# Side-chain edits in a minibinder for a MerR-type protein

The target is a protein containing a MerR-type helix-turn-helix domain.

Target sequence: MLIGELAERAGVSTRTLRFYEQQGLITARRAPNGYRQYDESDLRLVAQIRSLLAAGFTLEETRPFVDCLRSGHATGDACPEPVAVYRRKLAEIDAEIRTLVRRRADVAAQLARACPGCTVPQEATNDHGDQRDLRRAGAERPGPGPGRLLGRLVPAVQDDRADP

Starting 85-residue binder: SENYTPRDRRLIERADSEMMTILAEALTTGDMERALRKLARVIERARRSSPKAFAFVRRFLDKQLRFFKDDPDMYEMLARARALA

The site on the target combines a helical face bearing Arg15, Arg18, Phe19, Gln22 and Gln23 with a largely nonpolar patch formed by Leu53, Thr58 and Leu59. All structures and outcomes here are computed predictions, untested by experiment.

Each mutant is compared with the parent sequence, meaning the best design so far, and its edit is carried forward only where stated.

1. Asp71→Gln neutralizes a binder loop residue that lies against target Arg15. The result is a loss of predicted affinity. The mutant cannot be placed reliably on the target, but a negative charge probably suits the neighboring arginine better than an amide does.

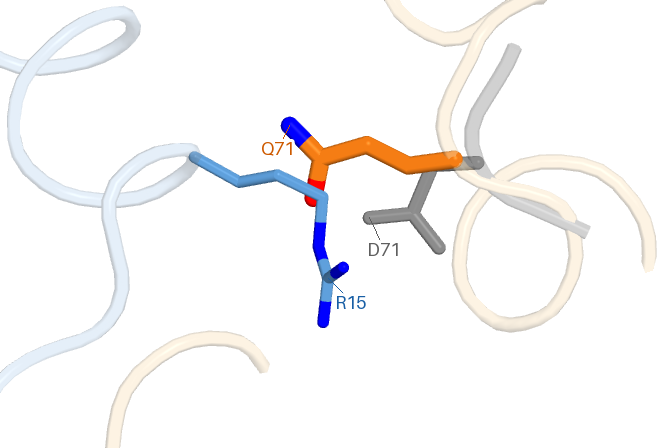
Asp71→Gln overlaid on the parent's pose near target Arg15, with the old side chain gray, the new one orange and target residues blue. In every panel, a dashed line is a polar contact in that particular model; the description keeps to bonds found in a majority of the models.

2. Lys38→His alters a residue in binder helix 2 with no stable target contact. Predicted binding is essentially unaltered, and the parent sequence stays. Although the pose shifts, histidine also finds no steady partner, which may explain the tolerance.

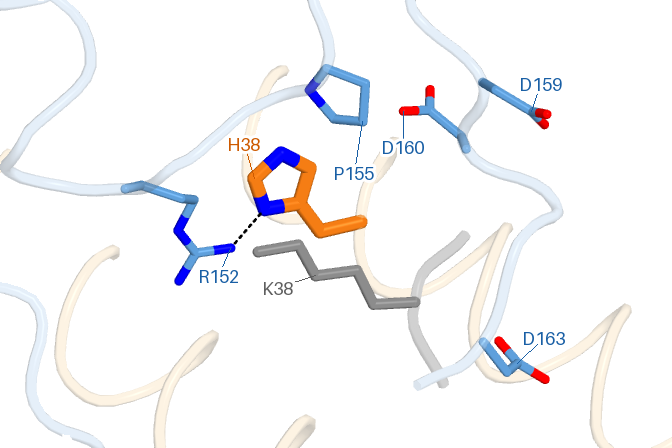
Lys38→His with target Arg152, Asp159, Asp160 and Asp163.

3. Thr28→Glu adds a charge at a binder loop position lacking any steady contact. The edit is predicted to favor binding and is carried forward. Glu28 forms a salt bridge with target Arg50, and in the shifted pose binder Asp73 forms another with target Arg15. Charge pairing is the likely benefit.

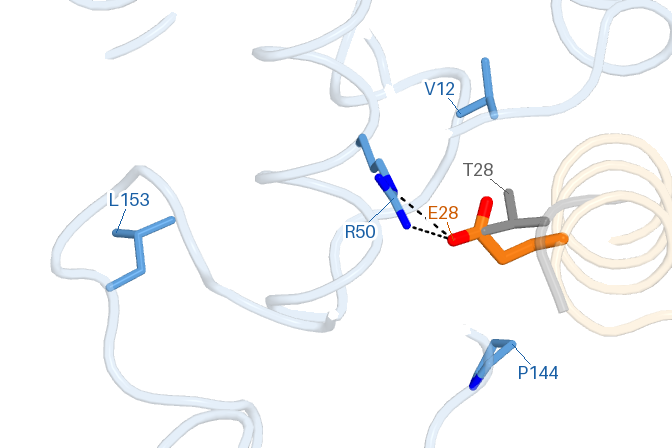
Thr28→Glu with target Val12 and Arg50.

4. Glu28→Met replaces that new partner of target Arg50. This binder is expected to bind more weakly than the parent sequence. Methionine rests against target Arg50 and Leu53, but both new salt bridges disappear. Nonpolar contact seems a poor substitute for charge here.

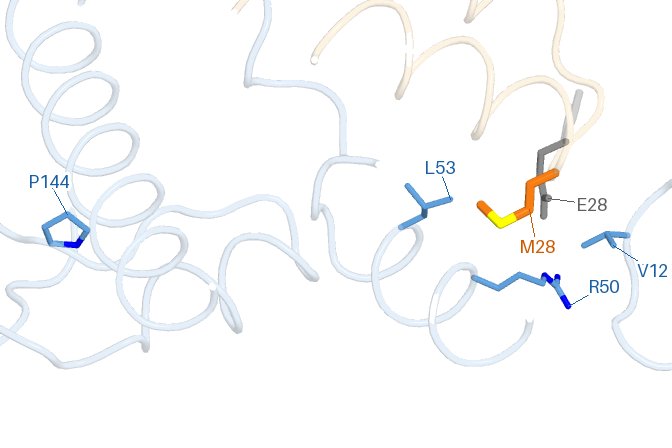
Glu28→Met with target Val12, Arg50 and Leu53.

5. Ala26→Asp changes a binder loop residue that only grazes target Arg15. The mutant is predicted to engage the target far more tightly and becomes the parent sequence. As the pose shifts, Asp26 settles against target Val12 and hydrogen-bonds to target Thr16 and to both the backbone and side chain of target Ser13. A short carboxylate suits the hydrogen-bond donors exposed at the start of a helix, which probably explains the gain.

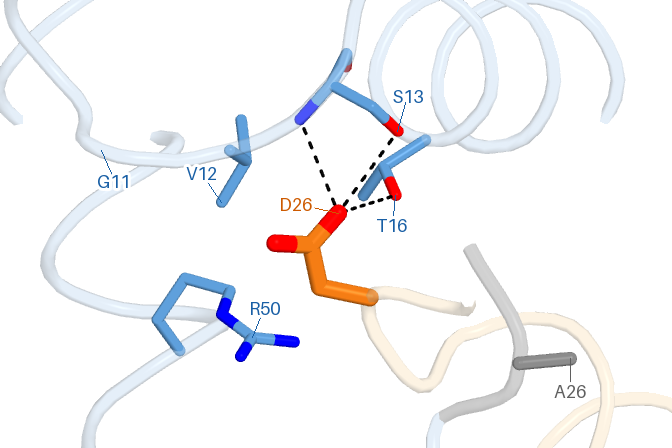
Ala26→Asp, overlaid in the mutant's pose, with target Val12, Ser13 and Thr16.

6. Glu25→Ile makes the adjacent loop residue nonpolar, where glutamate brushes target Thr16 and Arg50. The modeled complex suggests looser binding. Ile25 meets target Leu53, but the binder moves and its Asp26 loses contact with target Val12 and the Ser13 backbone. The new packing apparently fails to repay that loss.

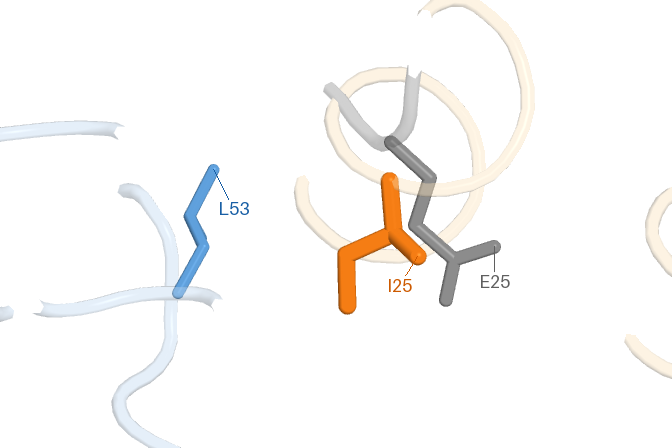
Glu25→Ile, overlaid in the mutant's pose, with target Leu53.

7. Glu25→Arg reverses the charge of the same lightly engaged residue. Predicted affinity falls. Arg25 hydrogen-bonds to the backbones of target Leu53 and Phe57, yet binder Asp26 loses the same contacts as before. Both replacements suggest that reaching toward target Leu53 pulls the loop from a better position.

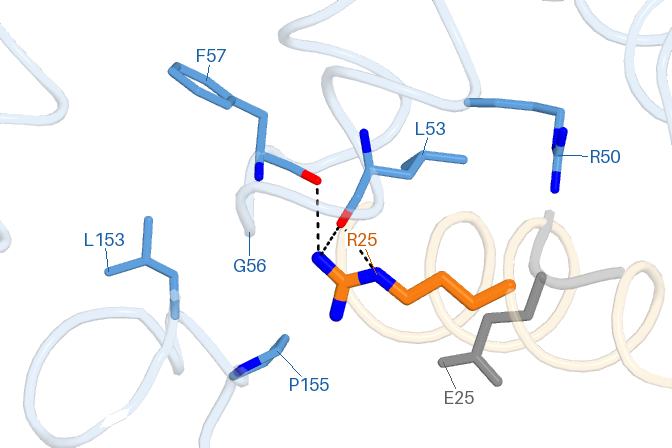
Glu25→Arg with target Arg50, Leu53 and Phe57.

8. Leu23→Phe enlarges a residue in binder helix 1 that packs against target Phe19. The prediction is impaired binding. The new ring keeps that partner, but binder Thr21 loses its hold on target Thr58 and Leu59, and binder Ala24 parts from target Phe19. The added bulk probably disturbs its neighbors' fit.

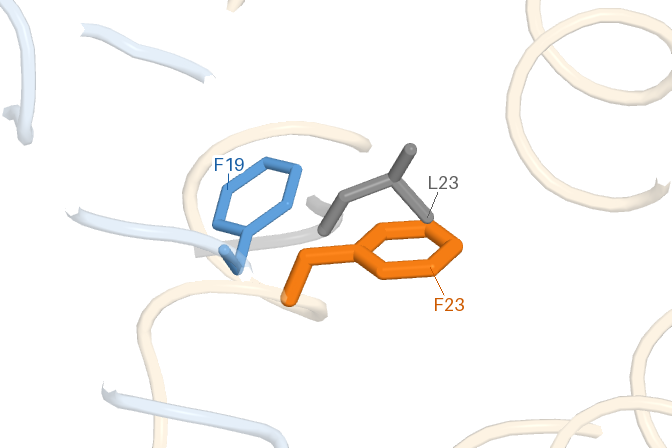
Leu23→Phe with target Phe19.

9. Met20→Phe puts a ring in binder helix 1, where methionine lies against target Gln23. The edit is computed to disfavor binding strongly. No dependable pose emerges, so contacts cannot supply a reason, though a rigid ring may fit poorly where a flexible chain can adapt.

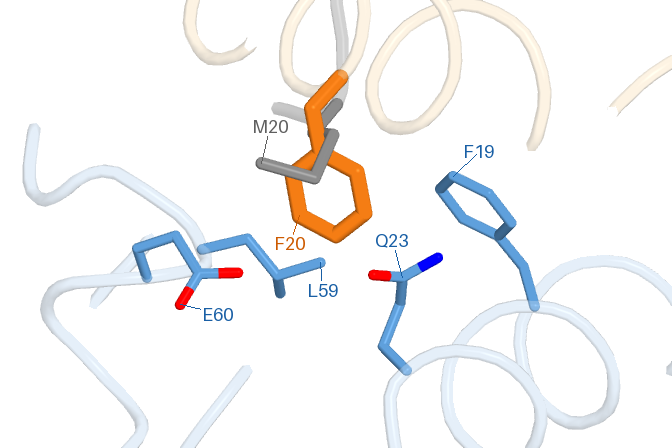
Met20→Phe with target Phe19, Gln23, Leu59 and Glu60.

10. Glu18→Tyr replaces a residue in binder helix 1 that scarcely reaches target Gln158. This binder is expected to bind much more weakly. Tyrosine makes no lasting contact, while the pose shifts and binder Asp26 loses part of its network. The local contacts do not explain so large an effect.

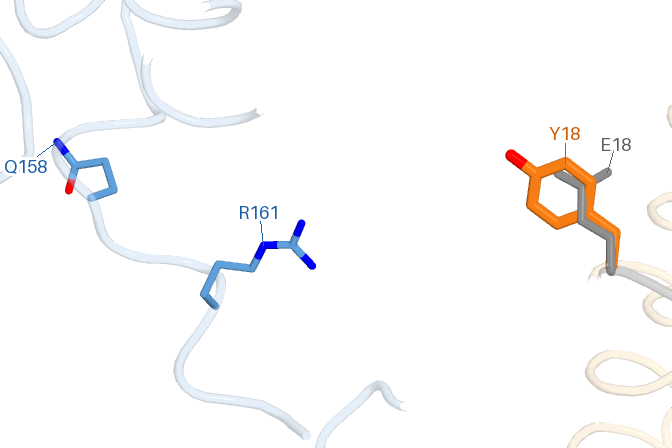
Glu18→Tyr with target Gln158 and Arg161.

11. Phe67→Trp enlarges a ring in binder helix 3 that rests on target Arg18 and Gln22. The mutant is predicted to engage the target far less tightly. Tryptophan adds a hydrogen bond to the backbone of target Arg18 and reaches target Glu21, but binder Thr21 separates from target Thr58 and Leu59. Accommodating the larger ring seems to displace helix 1.

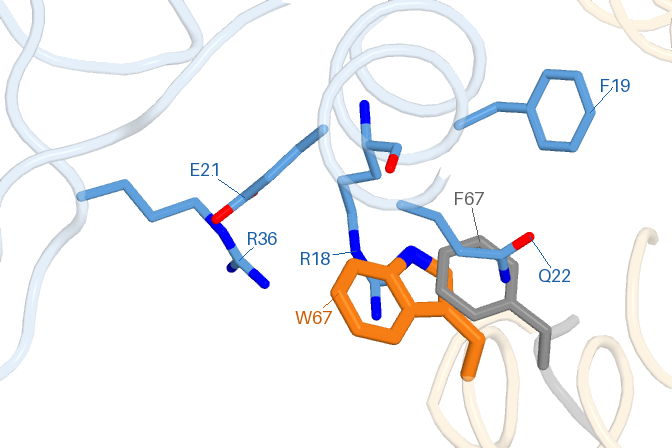
Phe67→Trp with target Arg18, Phe19, Glu21 and Gln22.

12. Asp26→Val removes the loop carboxylate that bonds to target Ser13 and Thr16. Modeling suggests that binding loosens. Valine has no steady target contact and its side chain cannot accept hydrogen bonds, supporting the view that aspartate's polar chemistry matters here.

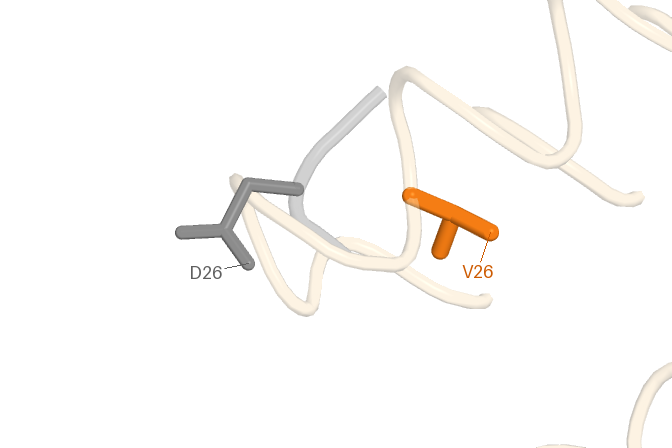
Asp26→Val, overlaid in the mutant's pose, with no target residue near enough to draw.

13. Met20→Lys places a flexible, positive side chain at the helix 1 position that touches target Gln23. Predicted affinity rises, and the edit joins the parent sequence. Lys20 hydrogen-bonds to target Gln23, lies against target Leu59 and forms a salt bridge with target Glu60. Unlike phenylalanine, lysine keeps methionine's slender shape while adding a charged tip. This apparently outweighs the approach of binder Asp16 to the like-charged target Glu60.

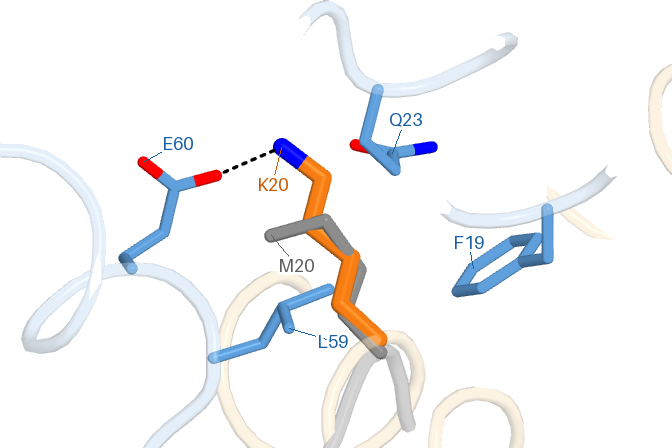
Met20→Lys with target Gln23, Leu59 and Glu60.

14. Met32→Asp introduces an acid into binder helix 2, where methionine skims target Arg15. The computed outcome is impaired binding. Aspartate forms no salt bridge with that arginine, and hydrogen bonds from binder Asp26 to target Thr16 and from the binder Leu27 backbone to target Arg15 disappear. These losses probably outweigh a new salt bridge between binder Asp70 and target Arg18.

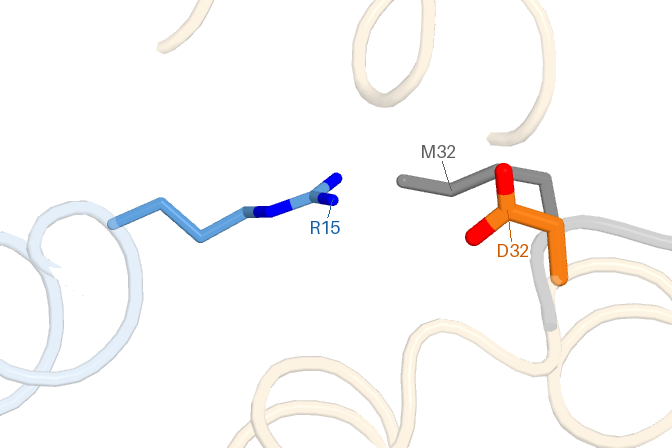
Met32→Asp with target Arg15.

15. Phe67→Leu shrinks the helix 3 residue lying on target Arg18 and Gln22. The edit is predicted to disfavor binding. Leucine touches target Phe19 and Gln22 but no longer packs against target Arg18, and the pose shifts. Since tryptophan also fares worse, phenylalanine appears best matched to this space.

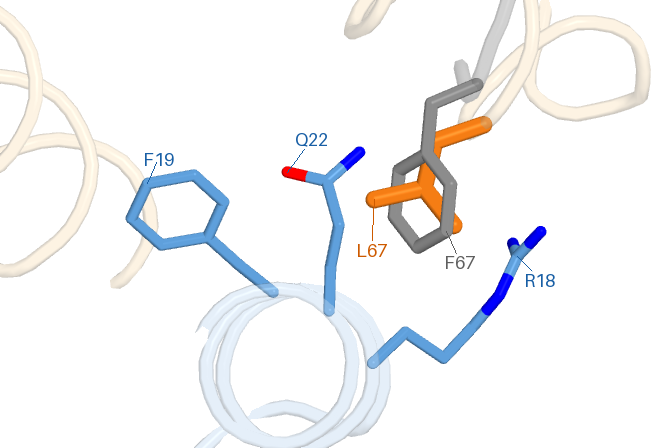
Phe67→Leu with target Arg18, Phe19 and Gln22.

16. Ala24→Val enlarges a residue in binder helix 1 that sits against target Phe19 and Leu59, its backbone hydrogen-bonded to target Tyr20. This binder is expected to bind more weakly. Valine touches all three but loses the hydrogen bond, and binder Asp26 leaves target Val12 and Ser13. The branched side chain probably acts as a wedge.

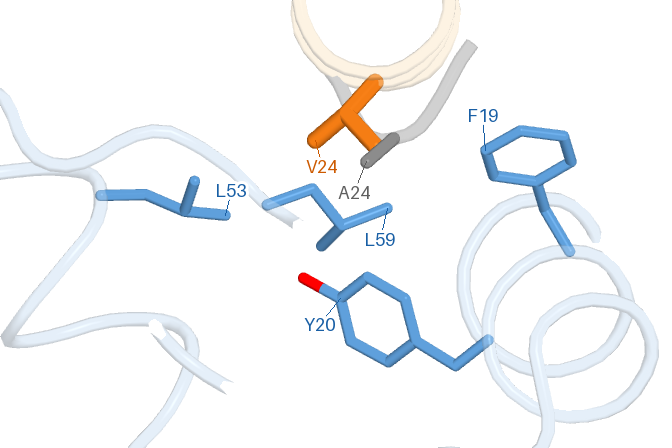
Ala24→Val with target Phe19, Tyr20 and Leu59.

17. Gln64→Thr shortens a residue in binder helix 3 that hydrogen-bonds to target Gln22. The modeled complex points to looser binding. Threonine makes no stable contact, probably for lack of reach, and a new salt bridge between binder Asp70 and target Arg18 does not appear to compensate.

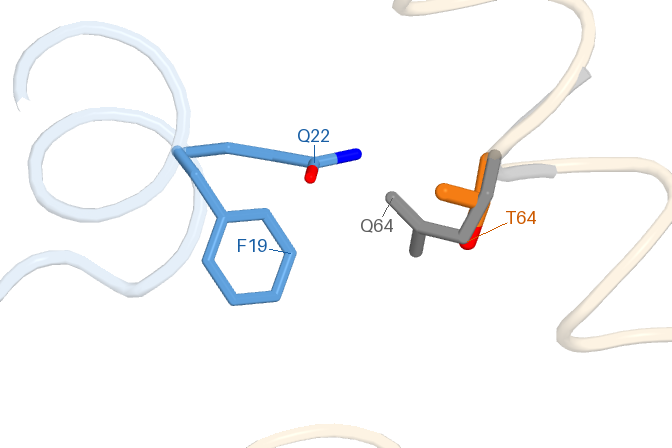
Gln64→Thr with target Phe19 and Gln22.

The best design of the series carries Met20→Lys/Ala26→Asp/Thr28→Glu. Its interface is confidently modeled, and its predicted binding is far better than that of the starting design.

Final sequence: SENYTPRDRRLIERADSEMKTILAEDLETGDMERALRKLARVIERARRSSPKAFAFVRRFLDKQLRFFKDDPDMYEMLARARALA

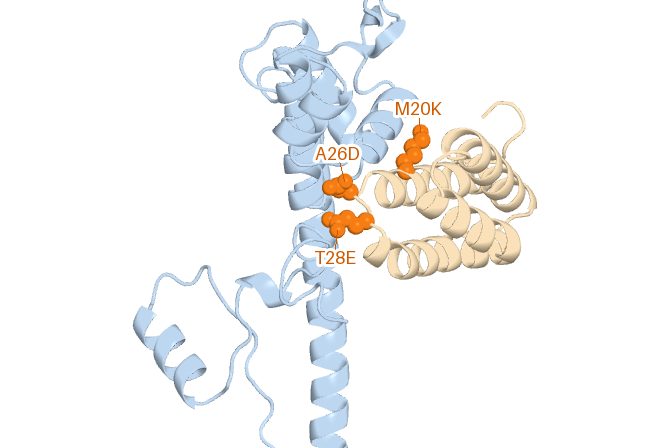
The final complex, with the target pale blue, the binder pale orange and side chains that differ from the start as orange spheres.

The predictions favor a binder that surrounds a snug nonpolar center with matched polar groups. At the center, binder Leu23, Phe68 and a small Ala24 cover target Phe19, while binder Thr21 holds target Thr58 and Leu59, and binder Phe67 fits against target Arg18 and Gln22. Around it, the preferred residues are aspartate at 26 for target Ser13 and Thr16, lysine at 20 for target Gln23 and Glu60, glutamine at 64 for target Gln22, and aspartate at 71 for target Arg15. Glutamate is also favored at 28, although its salt bridge to target Arg50 is not among the final design's steady contacts.

The predictions disfavor aromatic replacements at binder positions 18, 20 and 23, extra bulk at 24, resizing at 67, isoleucine or arginine at 25, and aspartate at 32. New contacts seldom seem to help when they come at the expense of those made by binder Thr21 or Asp26.